Biochemist: The target is a flavodoxin-like domain-containing protein.

Target sequence: MRICVIYESVTGNTRMLAEVIQKKYADMLTENPQEADVIFLGSWTDKGSFSEKMREQAEKIRGKKVFIFGTCGFGGSREYYERLFERAAALLDGSNEIIGHYYCQGKMPLSVKERYVFMLQEHPEDKRMQASLENFEEALTHPDQKDLDRLSELLDELKLA

Starting minibinder: GDKFYEILLDQMASPGSEERDKAFDKFLKKVVNDDKMEERFEALETMNDDEKIAYMNKVADEN

Structure prediction before any mutation:
């Protein structure tokens, strides 16, 4: 069995997940997607979806088992993570079999906090912006070891190794 | 509405190129108290990154 990991990471969050996968399957890796039996396909979240580059990669995959993974700045909602997964899954041709998925929170750049602070200076009673600032602070430590351990447990459940 | 706010939060939280981030920050400062804020954010939904940068810079430079 051969495994290929295809991902894009901008600030390192998604790379942390990809490294857990690559370490677990180190003896099974290929850099050639055509040689792979299983593709791990990962993206940071761009406007509620896979990045533009990773959407293009997803559309090329045919006849593979695919595990979808990603990170986003927003935490705390299984429903939101399921929507992210559904949007990513919709990119894949029907010849593929989706064998699992995993999303977790990832830290956001300081510029995002600066935008929330700016909005709150203009609209101090905006409760959704207050919640967004709280979420930014919660995100600072993510992906954390618990996030990485949960991914590792899901990978064990796949029984690929 | 709720769609506007979802777009706003997604745009604010998306890491972009330095050029996209600079264009967005100028755009946000221009439109934050503008009666057309919702309309301007909704327009972004149909644009790729190059179109967004051009549009946001244009709006930021309006009188």
């Amino acid at each position: 069995m051969r495994i290929c990991v295809i991902y894009e990471s901008v600030t390192g969050n998604t790379r942390m997940l990809a490294e857990v996968i690559q370490k677990k399957y180190a003896d099974m890796l290929t850099e050639n997607p055509q040689e792979a039996d299983v593709i791990f396909l990962g993206s940071w979240t761009d406007k509620g979806s896979f990045s533009e580059k990773m959407r293009e990669q997803a559309e090329k995959i045919r006849g593979k088992k695919v595990f979808i993974f990603g990170t986003c700045g927003f935490g705390g909602s299984r429903e939101y993570y399921e929507r992210l997964f559904e949007r990513a899954a919709a990119l894949l041709d029907g010849s593929n079999e989706i064998i699992g998925h995993y999303y977790c929170q990832g830290k956001m750049p300081l510029s995002v906090k600066e935008r929330y602070v700016f909005m709150l200076q203009e609209h101090p009673e905006d409760k959704r912006m207050q919640a967004s600032l709280e979420n930014f602070e919660e995100a600072l430590t993510h992906p954390d070891q618990k996030d990485l351990d949960r991914l590792s447990e899901l990978l064990d459940e796949l029984k690929l190794a | 509405g709720d769609k506007f706010y979802e777009i706003l939060l997604d745009q604010m939280a998306s890491p972009g190129s330095e050029e996209r981030d600079k264009a967005f920050d100028k755009f946000l400062k221009k439109v934050v108290n503008d009666d057309k804020m919702e309309e301007r954010f909704e327009a972004l939904e149909t644009m790729n990154d190059d179109e967004k940068i051009a549009y946001m810079n244009k709006v930021a430079d309006e009188n």

Structural biologist: None of these binders has been made or assayed; their structures and binding effects are all predictions.

Biochemist: Does changing binder Met12 to Glu and Met37 to Tyr loosen the hold? Met12 lies against target Arg115, Tyr116, Met119 and Met129, while Met37 only grazes Met119.

Structural biologist: Yes, the predicted hold is far weaker, so the parent sequence stays. The binder shifts, Glu12 hydrogen-bonds to target Asn13, Thr45 and Thr71, and Tyr37 finds no lasting partner. A charge probably suits methionine's largely nonpolar site poorly.

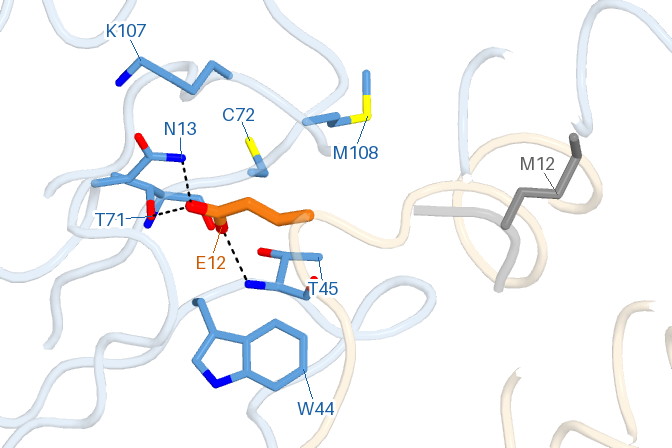
Met12 (gray, overlaid on the new pose) to Glu (orange), with target Asn13, Trp44, Thr45 and Thr71 in blue. Throughout, dashed lines are the polar contacts of just the one model drawn; the text goes by what most predictions agree on, which may be fewer bonds.

Biochemist: Binder Leu9 touches target Met129. Is Leu9 to Phe likely to hurt the interaction?

Structural biologist: No, the modelled interaction stays about the same, and leucine remains. The ring also reaches target Phe74, Tyr116, Arg128 and Ser132, but binder Tyr5 and Met12 lose some packing, perhaps cancelling the gain.

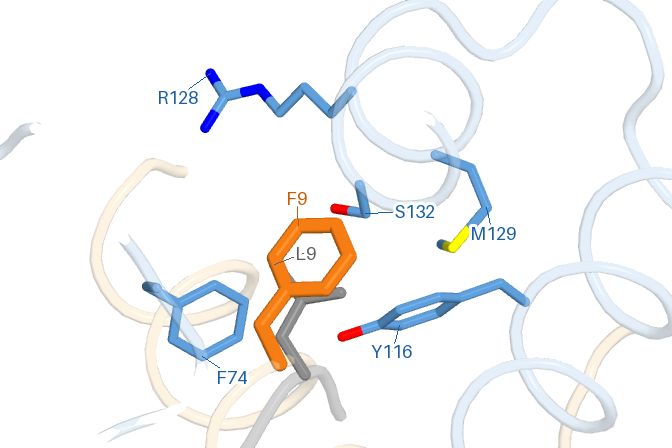
Leu9 to Phe, with target Phe74, Tyr116 and Met129.

Biochemist: Suppose Leu9 to Val comes with Asp25 to Glu, where the aspartate pairs with target Arg115. Is that a poorer binder?

Structural biologist: Yes, it is predicted to be poorer and is dropped. Val9 touches target Phe74 instead of Met129, and Glu25 loses the salt bridge. Keeping the charge is apparently not enough, though either substitution could be responsible.

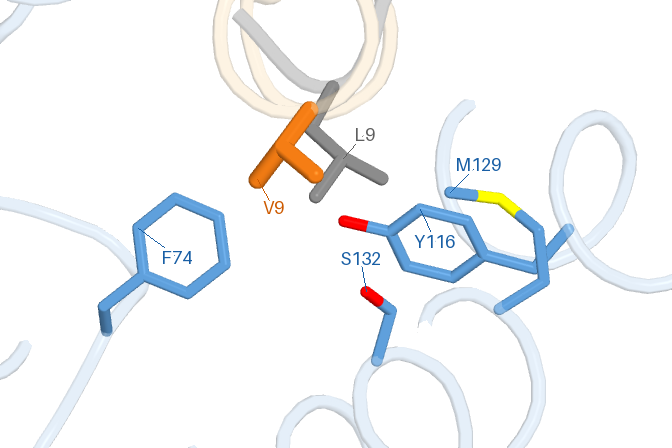
Leu9 to Val, with target Phe74 and Met129.

Biochemist: Binder Asp49 pairs with target Lys47 but sits near the acidic Asp46 and Glu52. Is binding preserved with Asp49 to Asn?

Structural biologist: Yes, predicted binding is essentially preserved, and the parent sequence stands. Asn49 just brushes target Glu52. Removing the charge probably gives up attraction and repulsion together.

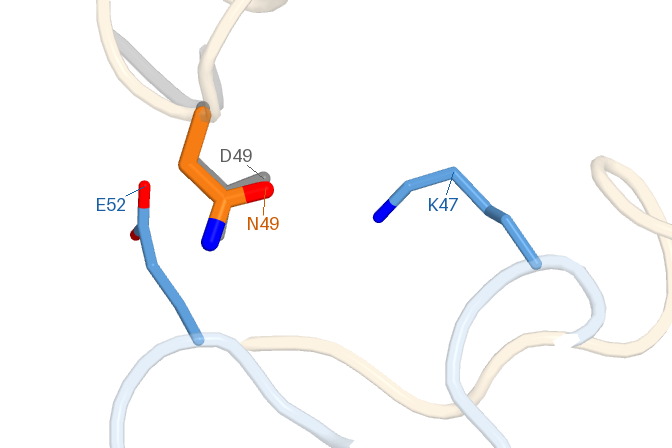
Asp49 to Asn, with target Lys47 and Glu52.

Biochemist: In the binder's second helix, Leu28 and Val32 rest on target Phe118 and Met119, and Val32's backbone hydrogen-bonds to target His123. Do Leu28 to Phe and Val32 to Pro improve or spoil binding?

Structural biologist: They are expected to spoil it badly, so neither is kept. Phe28 retains leucine's partners, but Pro32 has no stable contact. Proline lacks a backbone amide hydrogen and may distort this helix end.

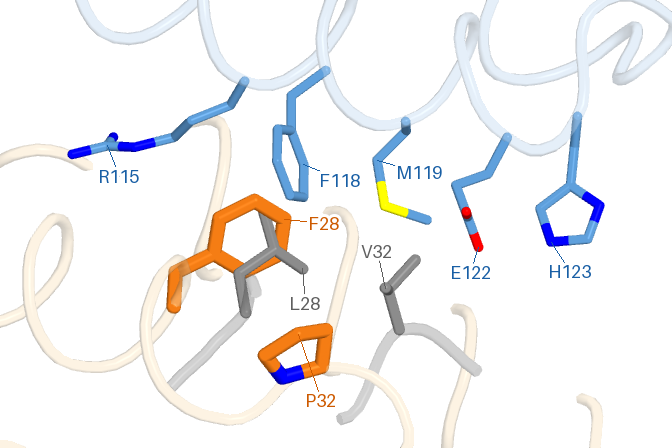
Leu28 to Phe and Val32 to Pro, with target Phe118, Met119 and His123.

Biochemist: What is the impact of Asp25 to Lys with Leu28 to Val? Both original residues contact target Arg115.

Structural biologist: Computed binding strength falls sharply, and the variant is set aside. No reliable binding arrangement emerges. Lysine may repel the arginine, and the shorter valine may pack less well.

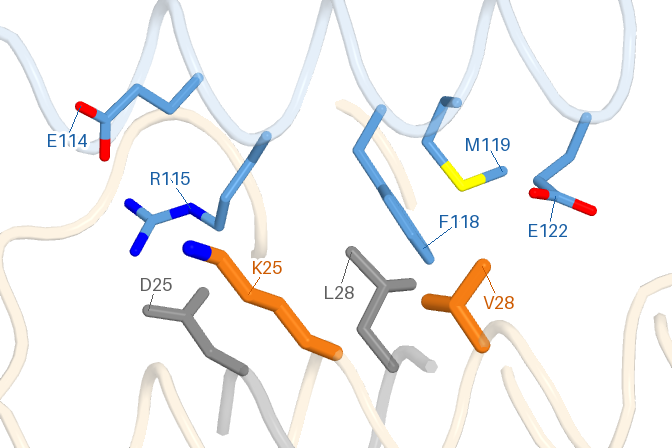
Asp25 to Lys and Leu28 to Val, with target Arg115, Phe118 and Met119.

Biochemist: Binder Met12 and Asp25 both engage target Arg115, by backbone hydrogen bond and salt bridge respectively. Does Met12 to Glu with Asp25 to Asn reduce the hold?

Structural biologist: Yes, the modelled hold is greatly reduced, so neither carries forward. In a shifted pose, Glu12 keeps target Arg115 and Tyr116 but loses Met119 and Met129, while Asn25 hydrogen-bonds to Arg115. Lost packing and lost charge pairing may both contribute.

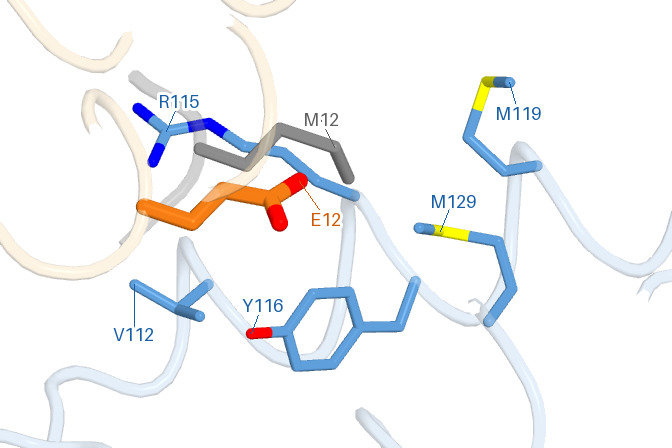
Met12 to Glu, with target Arg115, Tyr116, Met119 and Met129.

Biochemist: Asp10, in the binder's first helix, leans on target Lys47. Is Asp10 to Glu likely to hurt?

Structural biologist: No, it is predicted to help, and this becomes the parent sequence. Glu10 keeps target Lys47, touches Gly48, hydrogen-bonds to Tyr80 and forms a salt bridge with Arg87. The extra methylene seems to bring the carboxylate within reach of new partners.

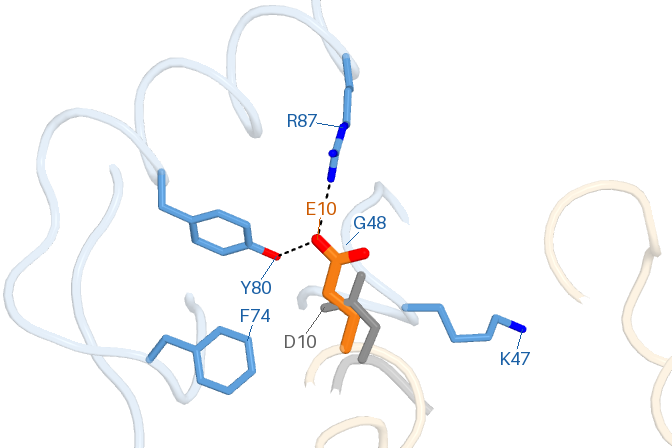
Asp10 to Glu, with target Lys47, Tyr80 and Arg87.

Biochemist: Binder Val32 sits against target Phe118, Met119 and Glu122. Would Val32 to Phe make a poorer binder?

Structural biologist: Yes, a poorer one in the predictions, so valine stays. The ring adds packing against target His123, but binder Leu28 loses target Met119, and binder Asn33 loses its hydrogen bond to target Glu122. The bulk probably displaces its neighbours.

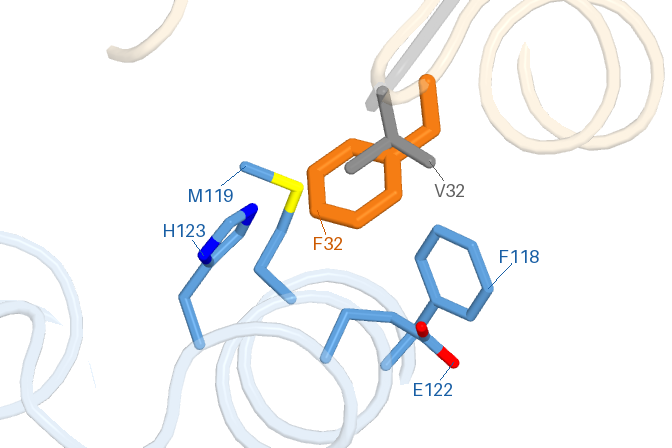
Val32 to Phe, with target Phe118, Met119, Glu122 and His123.

Biochemist: Is binding preserved with Glu10 to Lys and Asp49 to Gly? Those acids pair with target Arg87 and Lys47, respectively.

Structural biologist: No, predicted binding is reduced, and both acids stay. Lys10 retains only target Lys47, Gly49 makes no lasting contact, and binder Glu6 loses its bridges to target Arg83 and Arg87. This basic patch likely disfavors lysine, though glycine may also loosen the fourth helix.

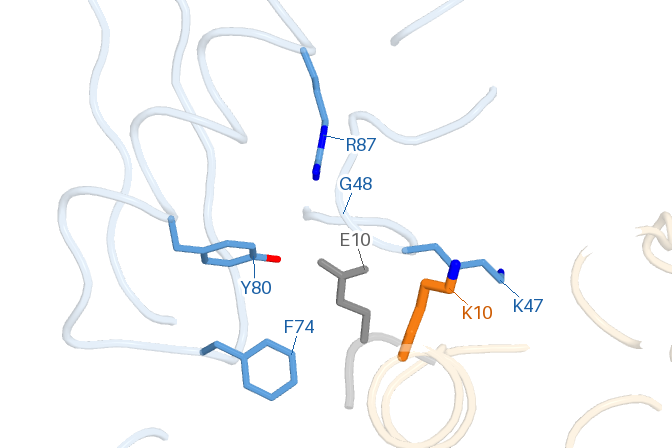
Glu10 to Lys, with target Lys47, Tyr80 and Arg87.

Biochemist: Do Met12 to Glu and Pro15 to Phe improve or spoil binding? Met12 occupies the site around target Tyr116, and Pro15, in a binder loop, touches target Pro109.

Structural biologist: They severely spoil modelled binding and are discarded. The binder cannot be placed with confidence. Glutamate is again a suspect, but losing proline could also reshape the loop.

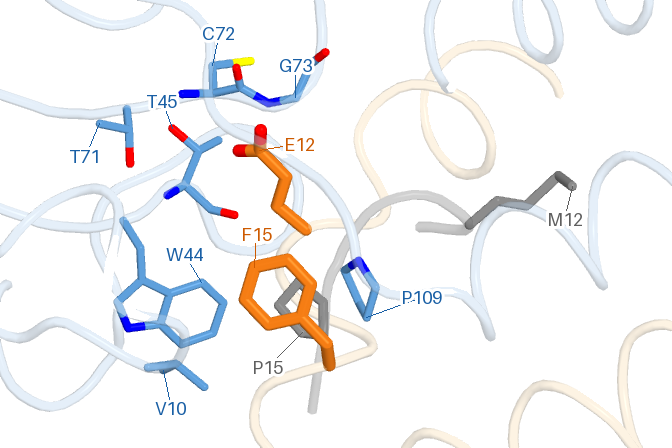
Met12 to Glu and Pro15 to Phe, overlaid on the parent's pose, with target Trp44, Thr45 and Pro109.

Biochemist: Binder Leu8 touches target Met129, and binder Gln11 touches target Lys47. How do Leu8 to Met and Gln11 to Phe affect binding strength?

Structural biologist: Predicted strength increases, and both join the parent sequence. Met8 meets target Met119, Phe11 lies against Lys47, and binder Pro15 gains target Val112. Flexible methionine may fit better, and the ring may cover lysine's hydrocarbon stem, but their contributions cannot be separated.

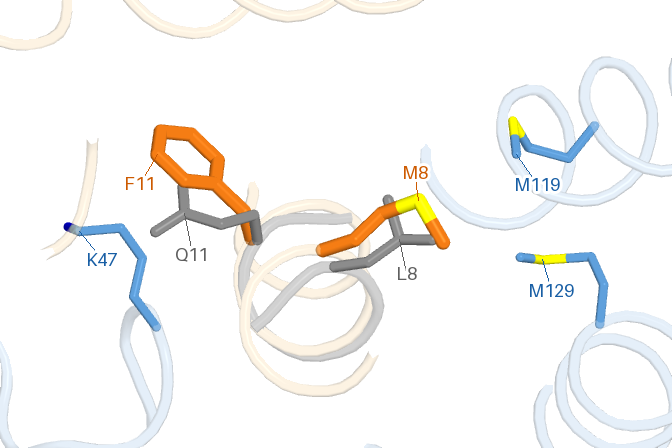
Leu8 to Met and Gln11 to Phe, with target Lys47, Met119 and Met129.

Biochemist: Does Met12 to Trp with Asp21 to Trp weaken the hold? Met12 nestles by target Arg115, with which Asp21 forms a salt bridge.

Structural biologist: Yes, the computed hold is much weaker, and neither is adopted. With no dependable pose, I can only infer that tryptophan crowds methionine's site or that the missing acid matters.

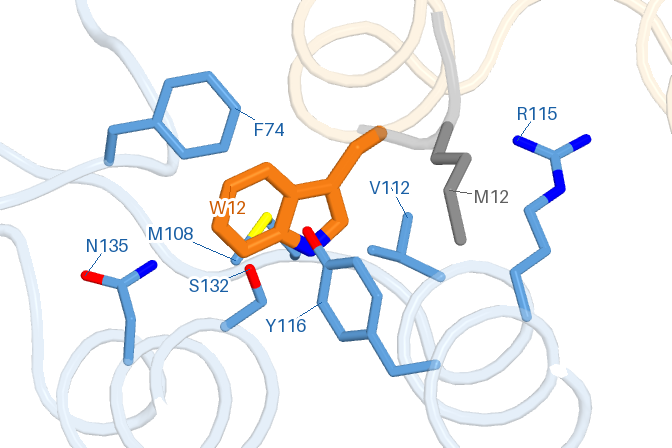
Met12 to Trp, overlaid on the parent's pose, with target Phe74, Arg115 and Tyr116.

Biochemist: Is Met12 to Tyr with Asp25 to Ala likely to hurt? Again, both are partners of target Arg115.

Structural biologist: Yes, it is expected to hurt greatly, leaving the parent sequence unchanged. The binder's placement is uncertain. A rigid ring may not fit where methionine bends, and alanine cannot pair with arginine.

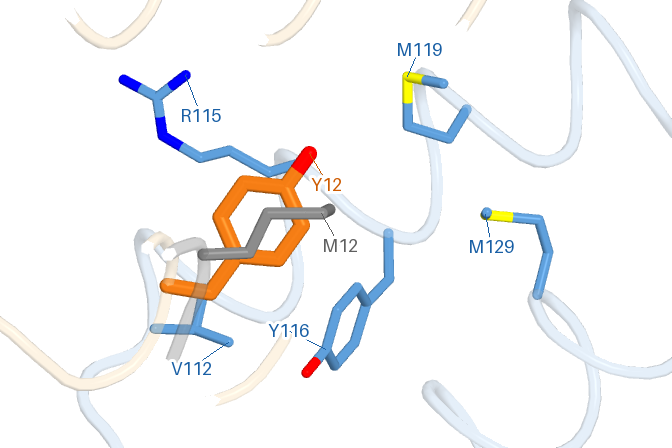
Met12 to Tyr, with target Arg115, Tyr116, Met119 and Met129.

Biochemist: Binder Arg20 pairs with target Asp46, close to Lys47, while binder Phe24 rests on target Arg115. Would Arg20 to Tyr and Phe24 to Val give a poorer binder?

Structural biologist: Yes, poorer as modelled, so both are dropped. Tyr20 touches target Lys47 and Val24 still meets Arg115, but the salt bridge is gone, and binder Met8 and Pro15 lose packing. Any of these losses could contribute.

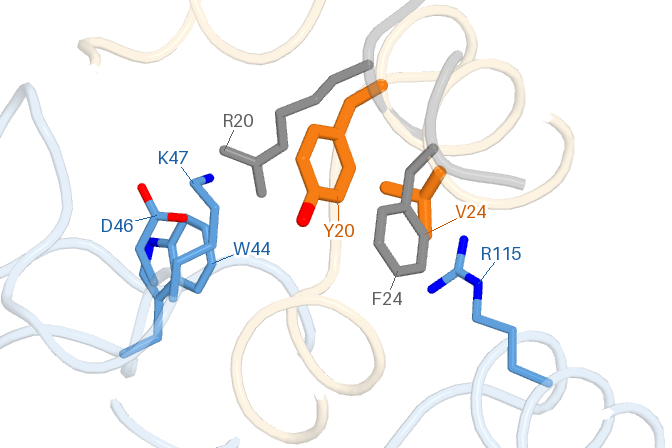
Arg20 to Tyr and Phe24 to Val, with target Asp46, Lys47 and Arg115.

Biochemist: Binder Leu28 and Lys29 both contact target Phe118. Is binding preserved with Leu28 to Met and Lys29 to Tyr?

Structural biologist: Yes, it is predicted to be essentially preserved, and the parent sequence stays. Both keep the same partners, suggesting that this surface accepts other side chains with comparable nonpolar reach.

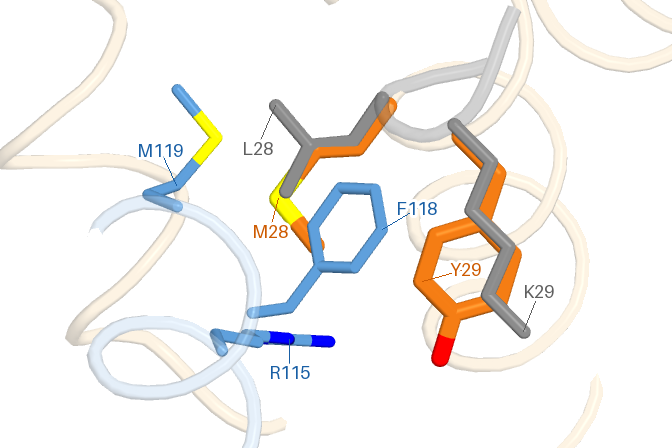
Leu28 to Met and Lys29 to Tyr, with target Arg115, Phe118 and Met119.

Biochemist: Binder Ala13 touches target Phe74. Does Ala13 to Gly improve or spoil binding?

Structural biologist: It worsens predicted binding, so alanine remains. Gly13 loses Phe74 and only skims target Met108, Val112 and Tyr116. Alanine's methyl probably supplies packing and steadies the helix.

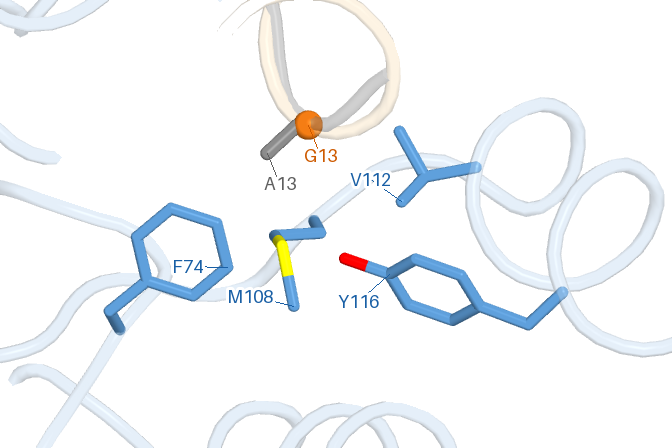
Ala13 to Gly, with target Phe74, Met108, Val112 and Tyr116.

Biochemist: Which design comes out best overall?

Structural biologist: The one carrying Leu8 to Met, Asp10 to Glu and Gln11 to Phe. It is predicted to bind far better than the start, with a confidently modelled interface.

Final sequence: GDKFYEIMLEFMASPGSEERDKAFDKFLKKVVNDDKMEERFEALETMNDDEKIAYMNKVADEN

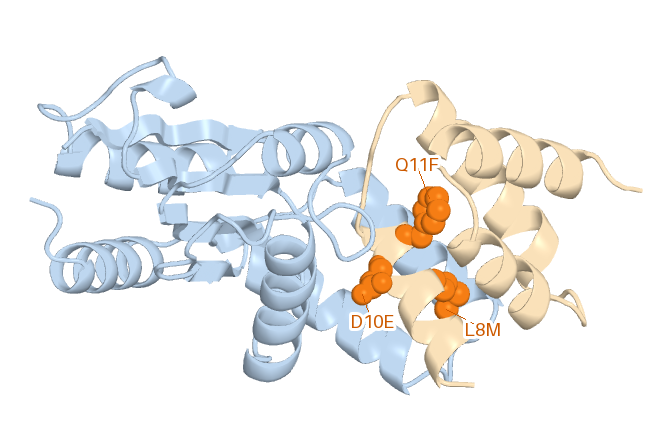
The final complex, with the target pale blue, the binder pale orange and the substituted side chains as orange spheres.

Biochemist: What does this target want from a binder?

Structural biologist: On the binder's first helix, the predictions favor an acid at position 10 long enough to reach target Tyr80 and Arg87, alanine at 13 against target Phe74, and Met8 together with Phe11. Flexible, nonpolar Met12 appears central: every variant with an acid or a ring there fares far worse, although each carries another substitution.

On the second helix, they favor keeping Asp21, Phe24 and Asp25 around target Arg115, and Arg20 opposite target Asp46, again on evidence from paired substitutions. Leucine or methionine at 28 and compact valine at 32 suit target Phe118 and Met119. Binder positions 9, 29 and 49 allow some change. The predictions argue against glycine at 13 and phenylalanine at 32 and, less directly, against proline at 32 or lysine at 10 or 25, facing the target's arginines.